Engineer: The target is a bacterial HigA family addiction module antitoxin.

Target sequence: MKKLMNVHPGEILSDVIEELGISTYRLAKETHIPASNLYDIIAGKRGITADISVRLGRFFEQSDQFWLNIQNSYEFRK

Starting nanobody, numbered sequentially: QVQLVESGGGPVEAGGSLRLSCAASGRTSGIVMFAWFRQAPGKEREFLSVLTWRSGRTSIADSVKGRFTMSRDPAKITVYLQMNGLKPEDTAVYYCAALSGIRDAGGEFLRAYDDWGQGTQVTVSS

Modelled complex:
Amino acid sequence: MKKLMNVHPGEILSDVIEELGISTYRLAKETHIPASNLYDIIAGKRGITADISVRLGRFFEQSDQFWLNIQNSYEFRK
Amino acid sequence: QVQLVESGGGPVEAGGSLRLSCAASGRTSGIVMFAWFRQAPGKEREFLSVLTWRSGRTSIADSVKGRFTMSRDPAKITVYLQMNGLKPEDTAVYYCAALSGIRDAGGEFLRAYDDWGQGTQVTVSS
């Protein structure tokens, strides 16, 4: 059982945008985050930086650190 | 648009357990994600956990990992925070939040927004 292991933040982001019905490309355009960065995050190849967290938070009307908190939870599971 | 009501808080002795509930009502069909936060007196609000609604995936903050778990009951549109091994430093007001989407008349995504509950107090005595 791996119940204590967090998923990569990109899996959370992918679930959210899929349920909202928006494409990764549209998210990139609306947040001004490069699409390649978002695709890499969703694929688990790139982490969420503080800057990306701020941009995502503004789009979702959440705090600036919401996505960074999810990222930090993943990094501390070493 | 979405009303969130937290419950299950209260006084508890150190080492004890509580299960918090957050029940959603109103326009709940657009909810995509729930999260738990807490805020202790004089401190900034602290992220605890997140759950994506359709998949049930969760992420738990490292500070409470191994003690707290998040779960859901889809039939009741309710999420839970199971808190074990409680310590005096867990004393705080615990908040539930939900992220939702709104669609336009054509069914296209229009915007996201969040709603917050009023909080439930947890007080852990030593």

Analyst: Each effect rests on a model's assessment of a predicted interface, so structures and outcomes alike are computed, not measured.

Engineer: What does V32A in CDR1 do in the first trial?

Analyst: Predicted binding is stronger, making this the current lead. Like valine, alanine rests against target Glu19 and Leu20, but it also reaches Val16. The smaller side chain may let the loop settle closer, although two CDR3 contacts are lost.

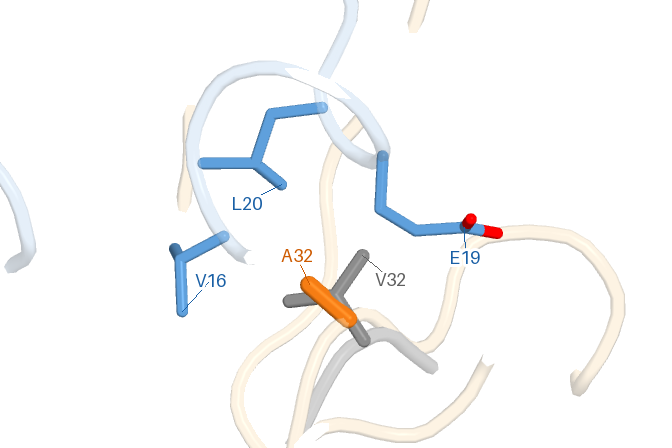
V32A beside target Val16, Glu19 and Leu20, with the old side chain gray, the new orange and the target blue. Dashes in these pictures mark polar contacts in a single prediction; the text goes by what most predictions agree on, which may be fewer bonds.

Engineer: And F109L, in CDR3?

Analyst: It underperforms badly in silico. Phenylalanine lies against target Leu20, Ile22, Arg26 and Phe59. Leucine keeps the first two and a backbone hydrogen bond to Arg26, but covers less of the patch, which may be costly in this setting.

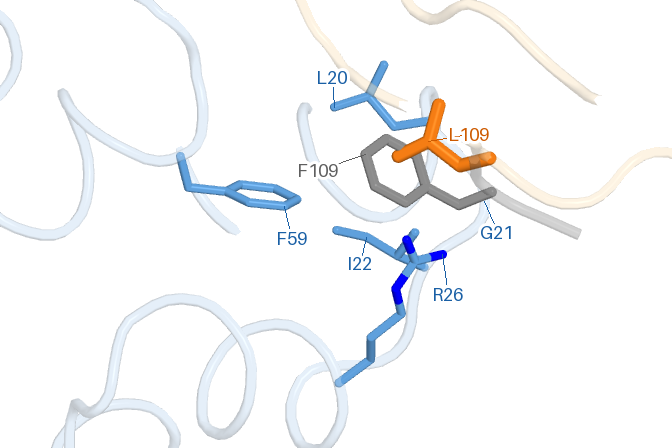
F109L with target Leu20, Ile22, Arg26 and Phe59.

Engineer: What about G101K, also in CDR3?

Analyst: Predicted affinity is much lower. Glycine only grazes target Leu20, whereas lysine presses against it. A charge may sit poorly beside that nonpolar residue, or the loop may need glycine's flexibility.

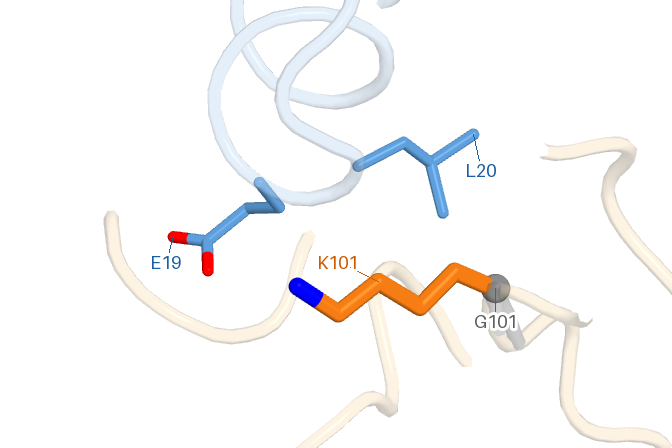
G101K near target Glu19 and Leu20.

Engineer: How does S59R in CDR2 fare?

Analyst: The calculation strongly disfavors it. Serine makes little contact, and arginine adds salt bridges to target Glu11 and Asp15. However, binder Arg57 already pairs with both. Meanwhile binder Ile60 loses its backbone hydrogen bond to target Asn6, and packing against target Val16 and Ile70 suffers, probably outweighing the gain.

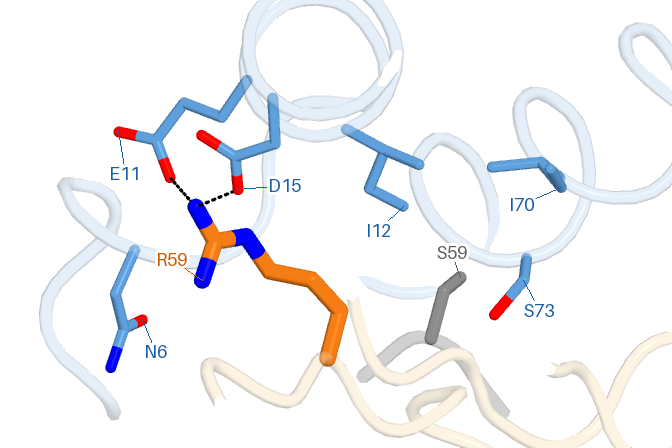
S59R among target Asn6, Glu11, Asp15 and Ile70.

Engineer: Next is R54S/G101A/F109L, spanning CDR2 and CDR3.

Analyst: Predicted binding is far weaker. Binder Ser54 trades arginine's salt bridge with target Glu19 for hydrogen bonds, Ala101 remains peripheral, and Leu109 loses packing on target Arg26. The pose shifts, giving up contacts with target Ile12, Val16 and Ile70. The mutations' separate shares are unclear.

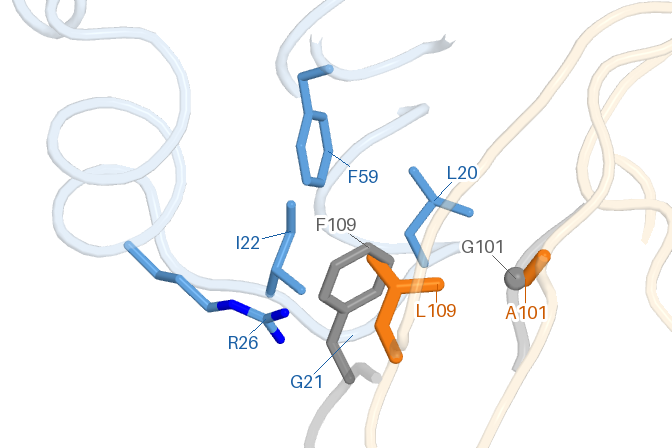
F109L and G101A near target Leu20, Ile22, Arg26 and Phe59.

Engineer: What happens with R103Y/F109R/Y113R, all in CDR3?

Analyst: It underperforms in silico. Binder Tyr103 hydrogen-bonds to the target backbone at Leu20 instead of Glu19, and position 113 stays marginal. Binder Arg109 keeps much of the packing but brings a positive charge near target Arg26, a plausible penalty.

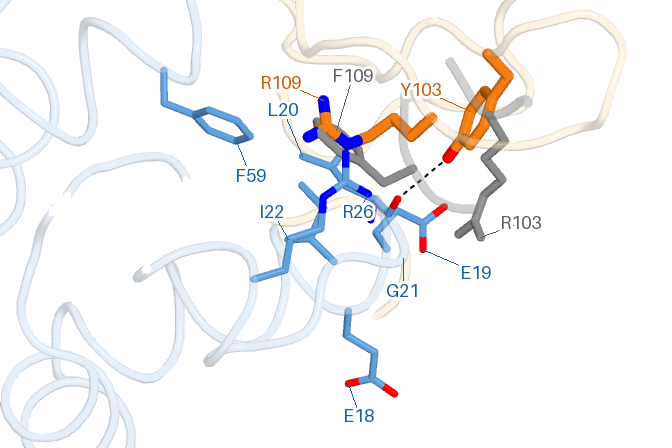
F109R and R103Y near target Glu19, Leu20, Arg26 and Phe59.

Engineer: And M33V/T52N/G101F, one in each CDR?

Analyst: It is heavily disfavored by the calculation, and no reliable pose emerges. In the current lead, binder Met33 packs against target Val16 and Phe66, while Thr52 touches target Ile12 and hydrogen-bonds to Asp15. Disturbing both while adding bulk at 101 may be too much, but there are no trustworthy new contacts to inspect.

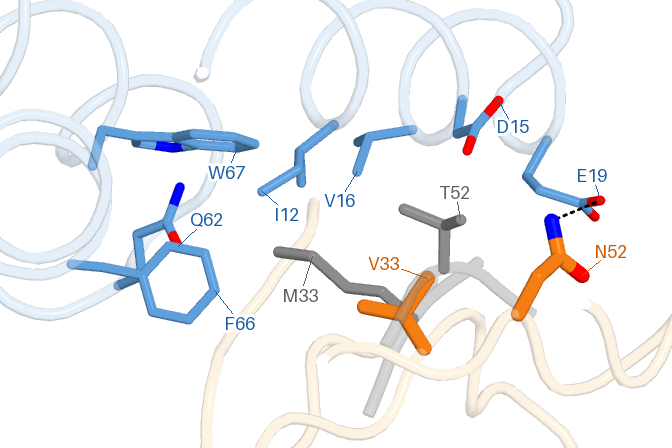
T52N and M33V with target Ile12, Asp15, Val16 and Phe66.

Engineer: What does F109N do alone?

Analyst: Predicted affinity is lower. The small polar side chain leaves the hydrophobic patch, just brushing target Arg26. Binder Leu110 moves onto target Leu20, perhaps compensating. The drop is milder than with leucine, so packing at 109 cannot be the whole explanation.

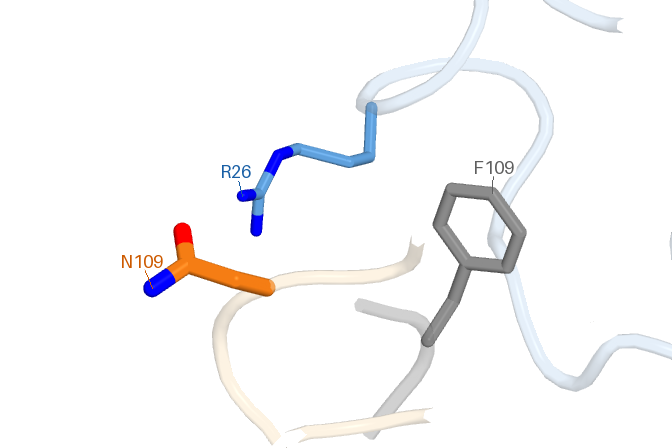
F109N near target Arg26, with the old binder overlaid on the new pose.

Engineer: How about G30E/A32V/F109I?

Analyst: Predicted binding is much weaker. In CDR1, Glu30 finds no stable partner and Val32 loses target Val16. Binder Ile109 retains most of phenylalanine's contacts, yet the pose moves, and binder Val50 and Thr52 come off target Ile70 and Ile12. No single cause stands out.

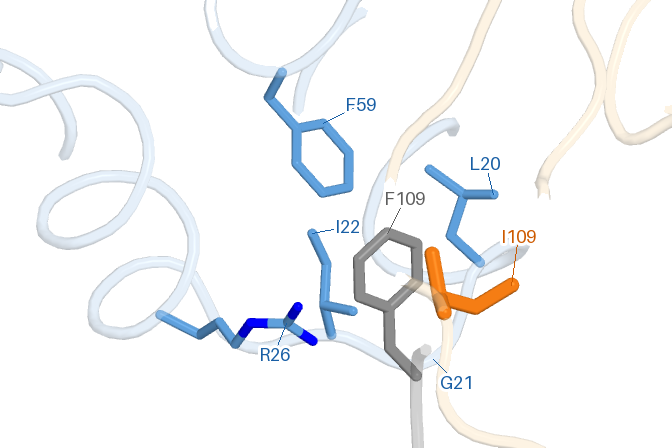
F109I with target Leu20, Ile22, Arg26 and Phe59.

Engineer: What comes of R54K/F109L/A112P?

Analyst: It outperforms in silico and becomes the current lead. Binder Lys54 has a backbone hydrogen bond to target Glu19 in place of the salt bridge. Leu109 again misses target Phe59, but CDR3's Pro112 now covers it, along with the Phe60 that alanine touched. Binder Arg111 also gains a salt bridge to target Glu61. Proline may supply what leucine gives up, though no trial isolates it.

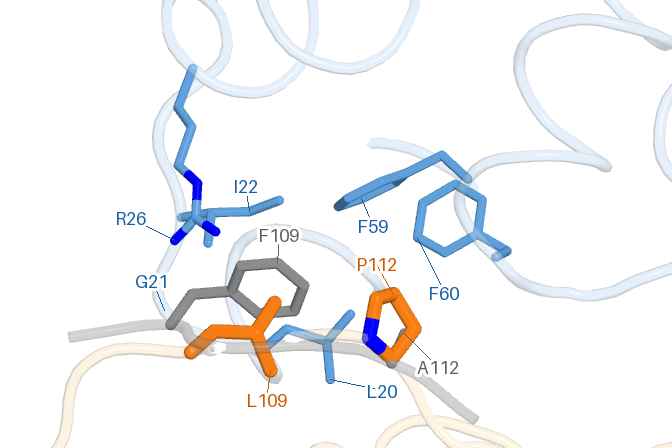
F109L and A112P with target Leu20, Ile22, Phe59 and Phe60.

Engineer: And I31F/P112G?

Analyst: Predicted affinity is essentially unchanged, so the current lead stays. In CDR1, position 31 hardly reaches target Glu19 either way. Binder Gly112 exchanges proline's packing for a backbone hydrogen bond with target Phe59. New salt bridges to target Glu18 and Arg26 may offset the loss.

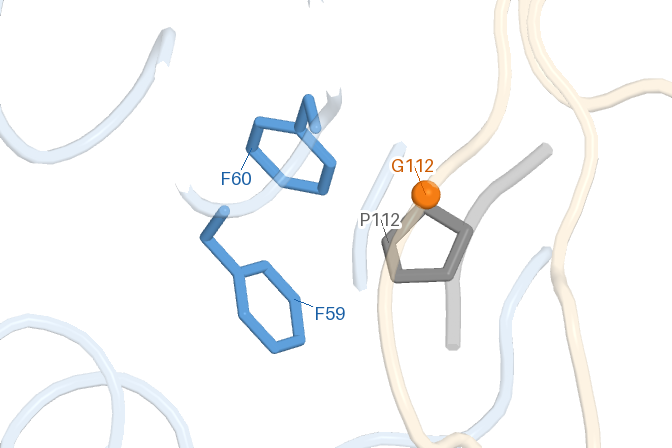
P112G beside target Phe59 and Phe60.

Engineer: What about R57N/D114Q, in CDR2 and CDR3?

Analyst: The calculation favors it, and it takes over as the current lead. Binder Asn57 gives up salt bridges to target Glu11 and Asp15, but hydrogen-bonds to Asp15 and still touches Val7. Binder Lys54 gains a salt bridge to target Glu18. Position 114 makes little contact, though removing its charge near target Glu61 could help. Either mutation might be responsible.

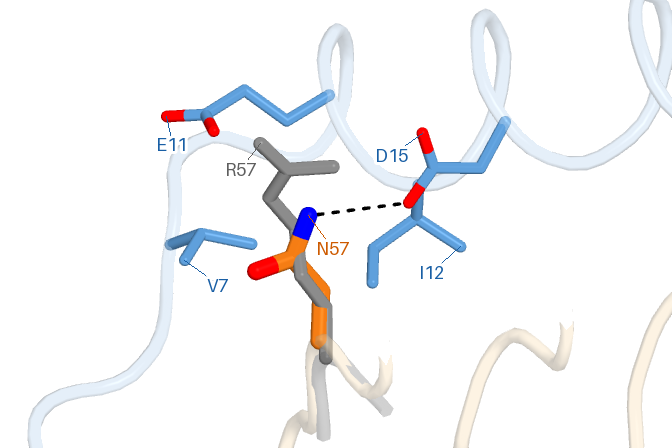
R57N with target Val7, Glu11 and Asp15.

Engineer: How does L99A/L110E in CDR3 do?

Analyst: Predicted binding is far weaker. Binder Ala99 loses leucine's contact with target Phe60, and Glu110 has no lasting partner where leucine skimmed target Arg26. The pose changes, taking binder Met33 off target Val16 and Phe66. Leu99 may help seat the nanobody, though it was not changed alone.

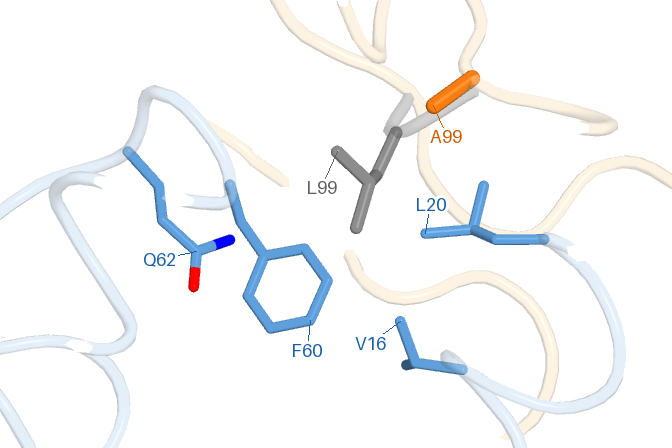
L99A near target Leu20 and Phe60.

Engineer: Next is V50W/T52M/P112M.

Analyst: It underperforms by a wide margin in silico. In CDR2, Trp50 leaves target Phe66 and Ile70 for Ile12, and Met52 loses the hydrogen bond to target Asp15. Binder Met112 adds target Leu20, but the pose shifts and framework Phe47 slips off target Phe66. The CDR2 side chains are probably too large.

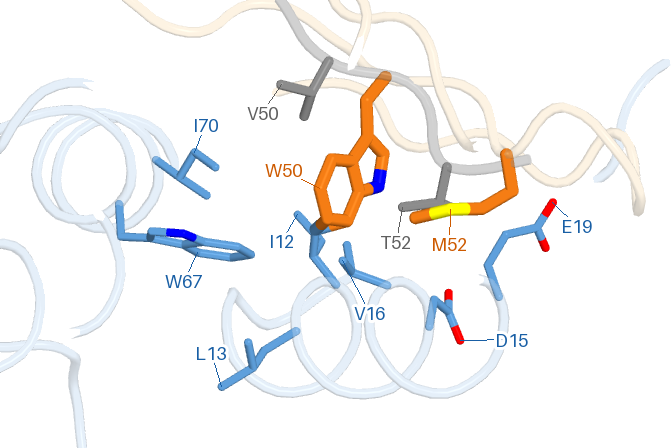
T52M and V50W among target Ile12, Asp15, Val16 and Ile70.

Engineer: And G30M/T52Y/K54R?

Analyst: Predicted affinity is much lower. Binder Met30 makes no consistent contact, Tyr52 loses target Ile12 and the Asp15 hydrogen bond, and Arg54 switches from target Glu18 to Glu19. The binder is displaced again, possibly by the bulky tyrosine.

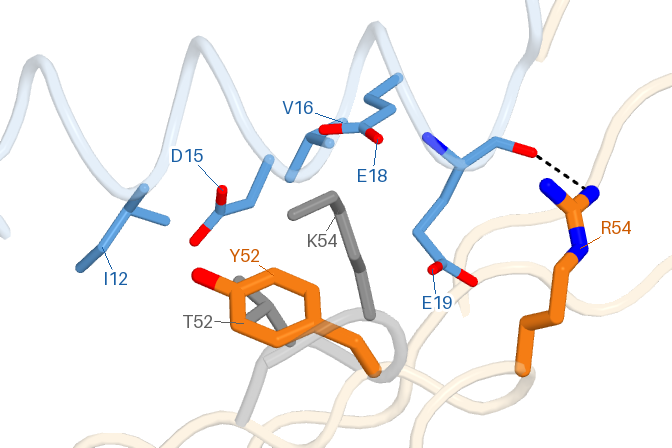
T52Y and K54R with target Ile12, Asp15, Glu18 and Glu19.

Engineer: What does T52V/P112V do?

Analyst: The calculation strongly disfavors it. Valine resembles threonine in shape and keeps binder position 52 on target Ile12, but has no hydroxyl for target Asp15. That suggests the hydrogen bond matters as well as size. Binder Val112 also swaps target Phe59 for Leu20, so the blame may be shared.

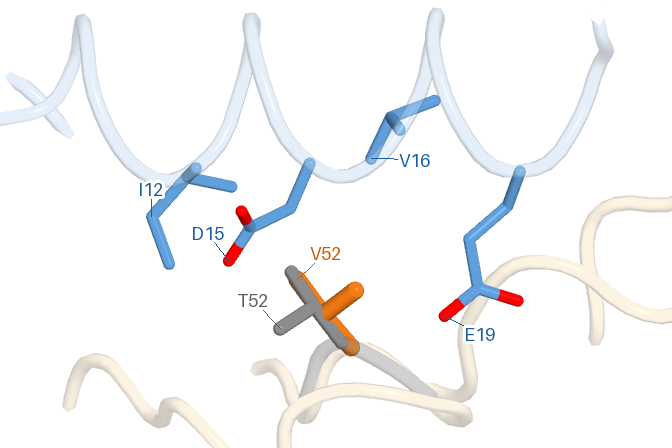
T52V with target Ile12, Asp15 and Glu19.

Engineer: How about S59Q/L109V/P112V?

Analyst: Predicted binding is weaker. Binder Gln59 hydrogen-bonds to target Val7's backbone and packs on Ile70 and Ser73, but binder Ile60 loses its bond to target Asn6, as with arginine at 59. Binder Val109 loses target Leu20, which Val112 picks up while keeping both target phenylalanines. The longer side chain at 59 may be part of the problem.

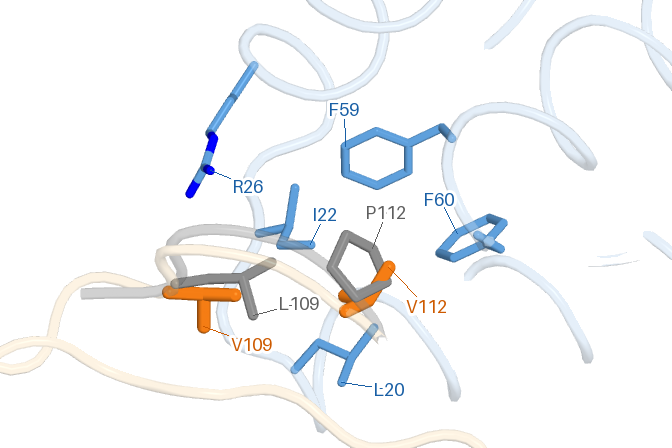
P112V and L109V with target Leu20, Ile22, Phe59 and Phe60.

Engineer: Which design is best overall?

Analyst: The one carrying V32A/R54K/R57N/F109L/A112P/D114Q. Its predicted binding is far stronger than the starting nanobody's, and its interface is modelled with confidence.

Final sequence: QVQLVESGGGPVEAGGSLRLSCAASGRTSGIAMFAWFRQAPGKEREFLSVLTWKSGNTSIADSVKGRFTMSRDPAKITVYLQMNGLKPEDTAVYYCAALSGIRDAGGELLRPYQDWGQGTQVTVSS

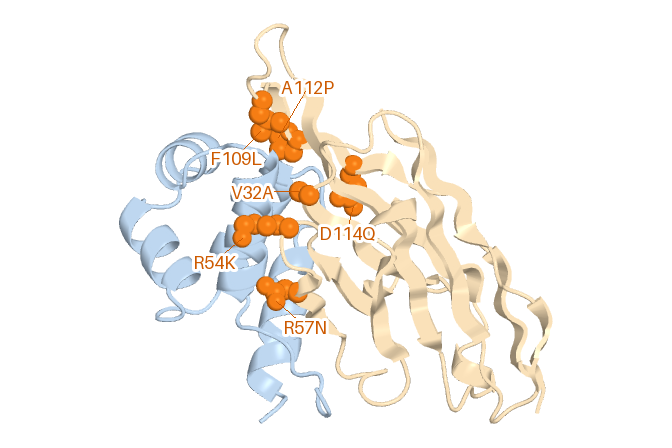
The final complex, with the target pale blue, the binder pale orange and the changed side chains as orange spheres.

Engineer: What does this target want from a binder?

Analyst: The predictions favor well-fitted nonpolar coverage. Binder Met33, Ala35, Phe37, Phe47 and Val50 surround target Phe66, small Ala32 fits against target Val16 and Leu20, and Leu99 meets target Phe60. Positions 109 and 112 are best chosen together: leucine and proline jointly cover target Leu20, Ile22, Phe59 and Phe60, although glycine at 112 is tolerated in one combination.

Around target Asp15, the predictions favor compact hydrogen-bonding residues: binder Thr52, Ser55 and Asn57. Binder Lys54 and Arg111 pair with target Glu18 and Glu61.

They argue against bulk at binder positions 50, 52 and 101, removing the hydroxyl at 52, long side chains at 59, and positive charge at 109, though much of that evidence comes from combined mutations. Extra salt bridges do not appear to pay when the surrounding packing is lost.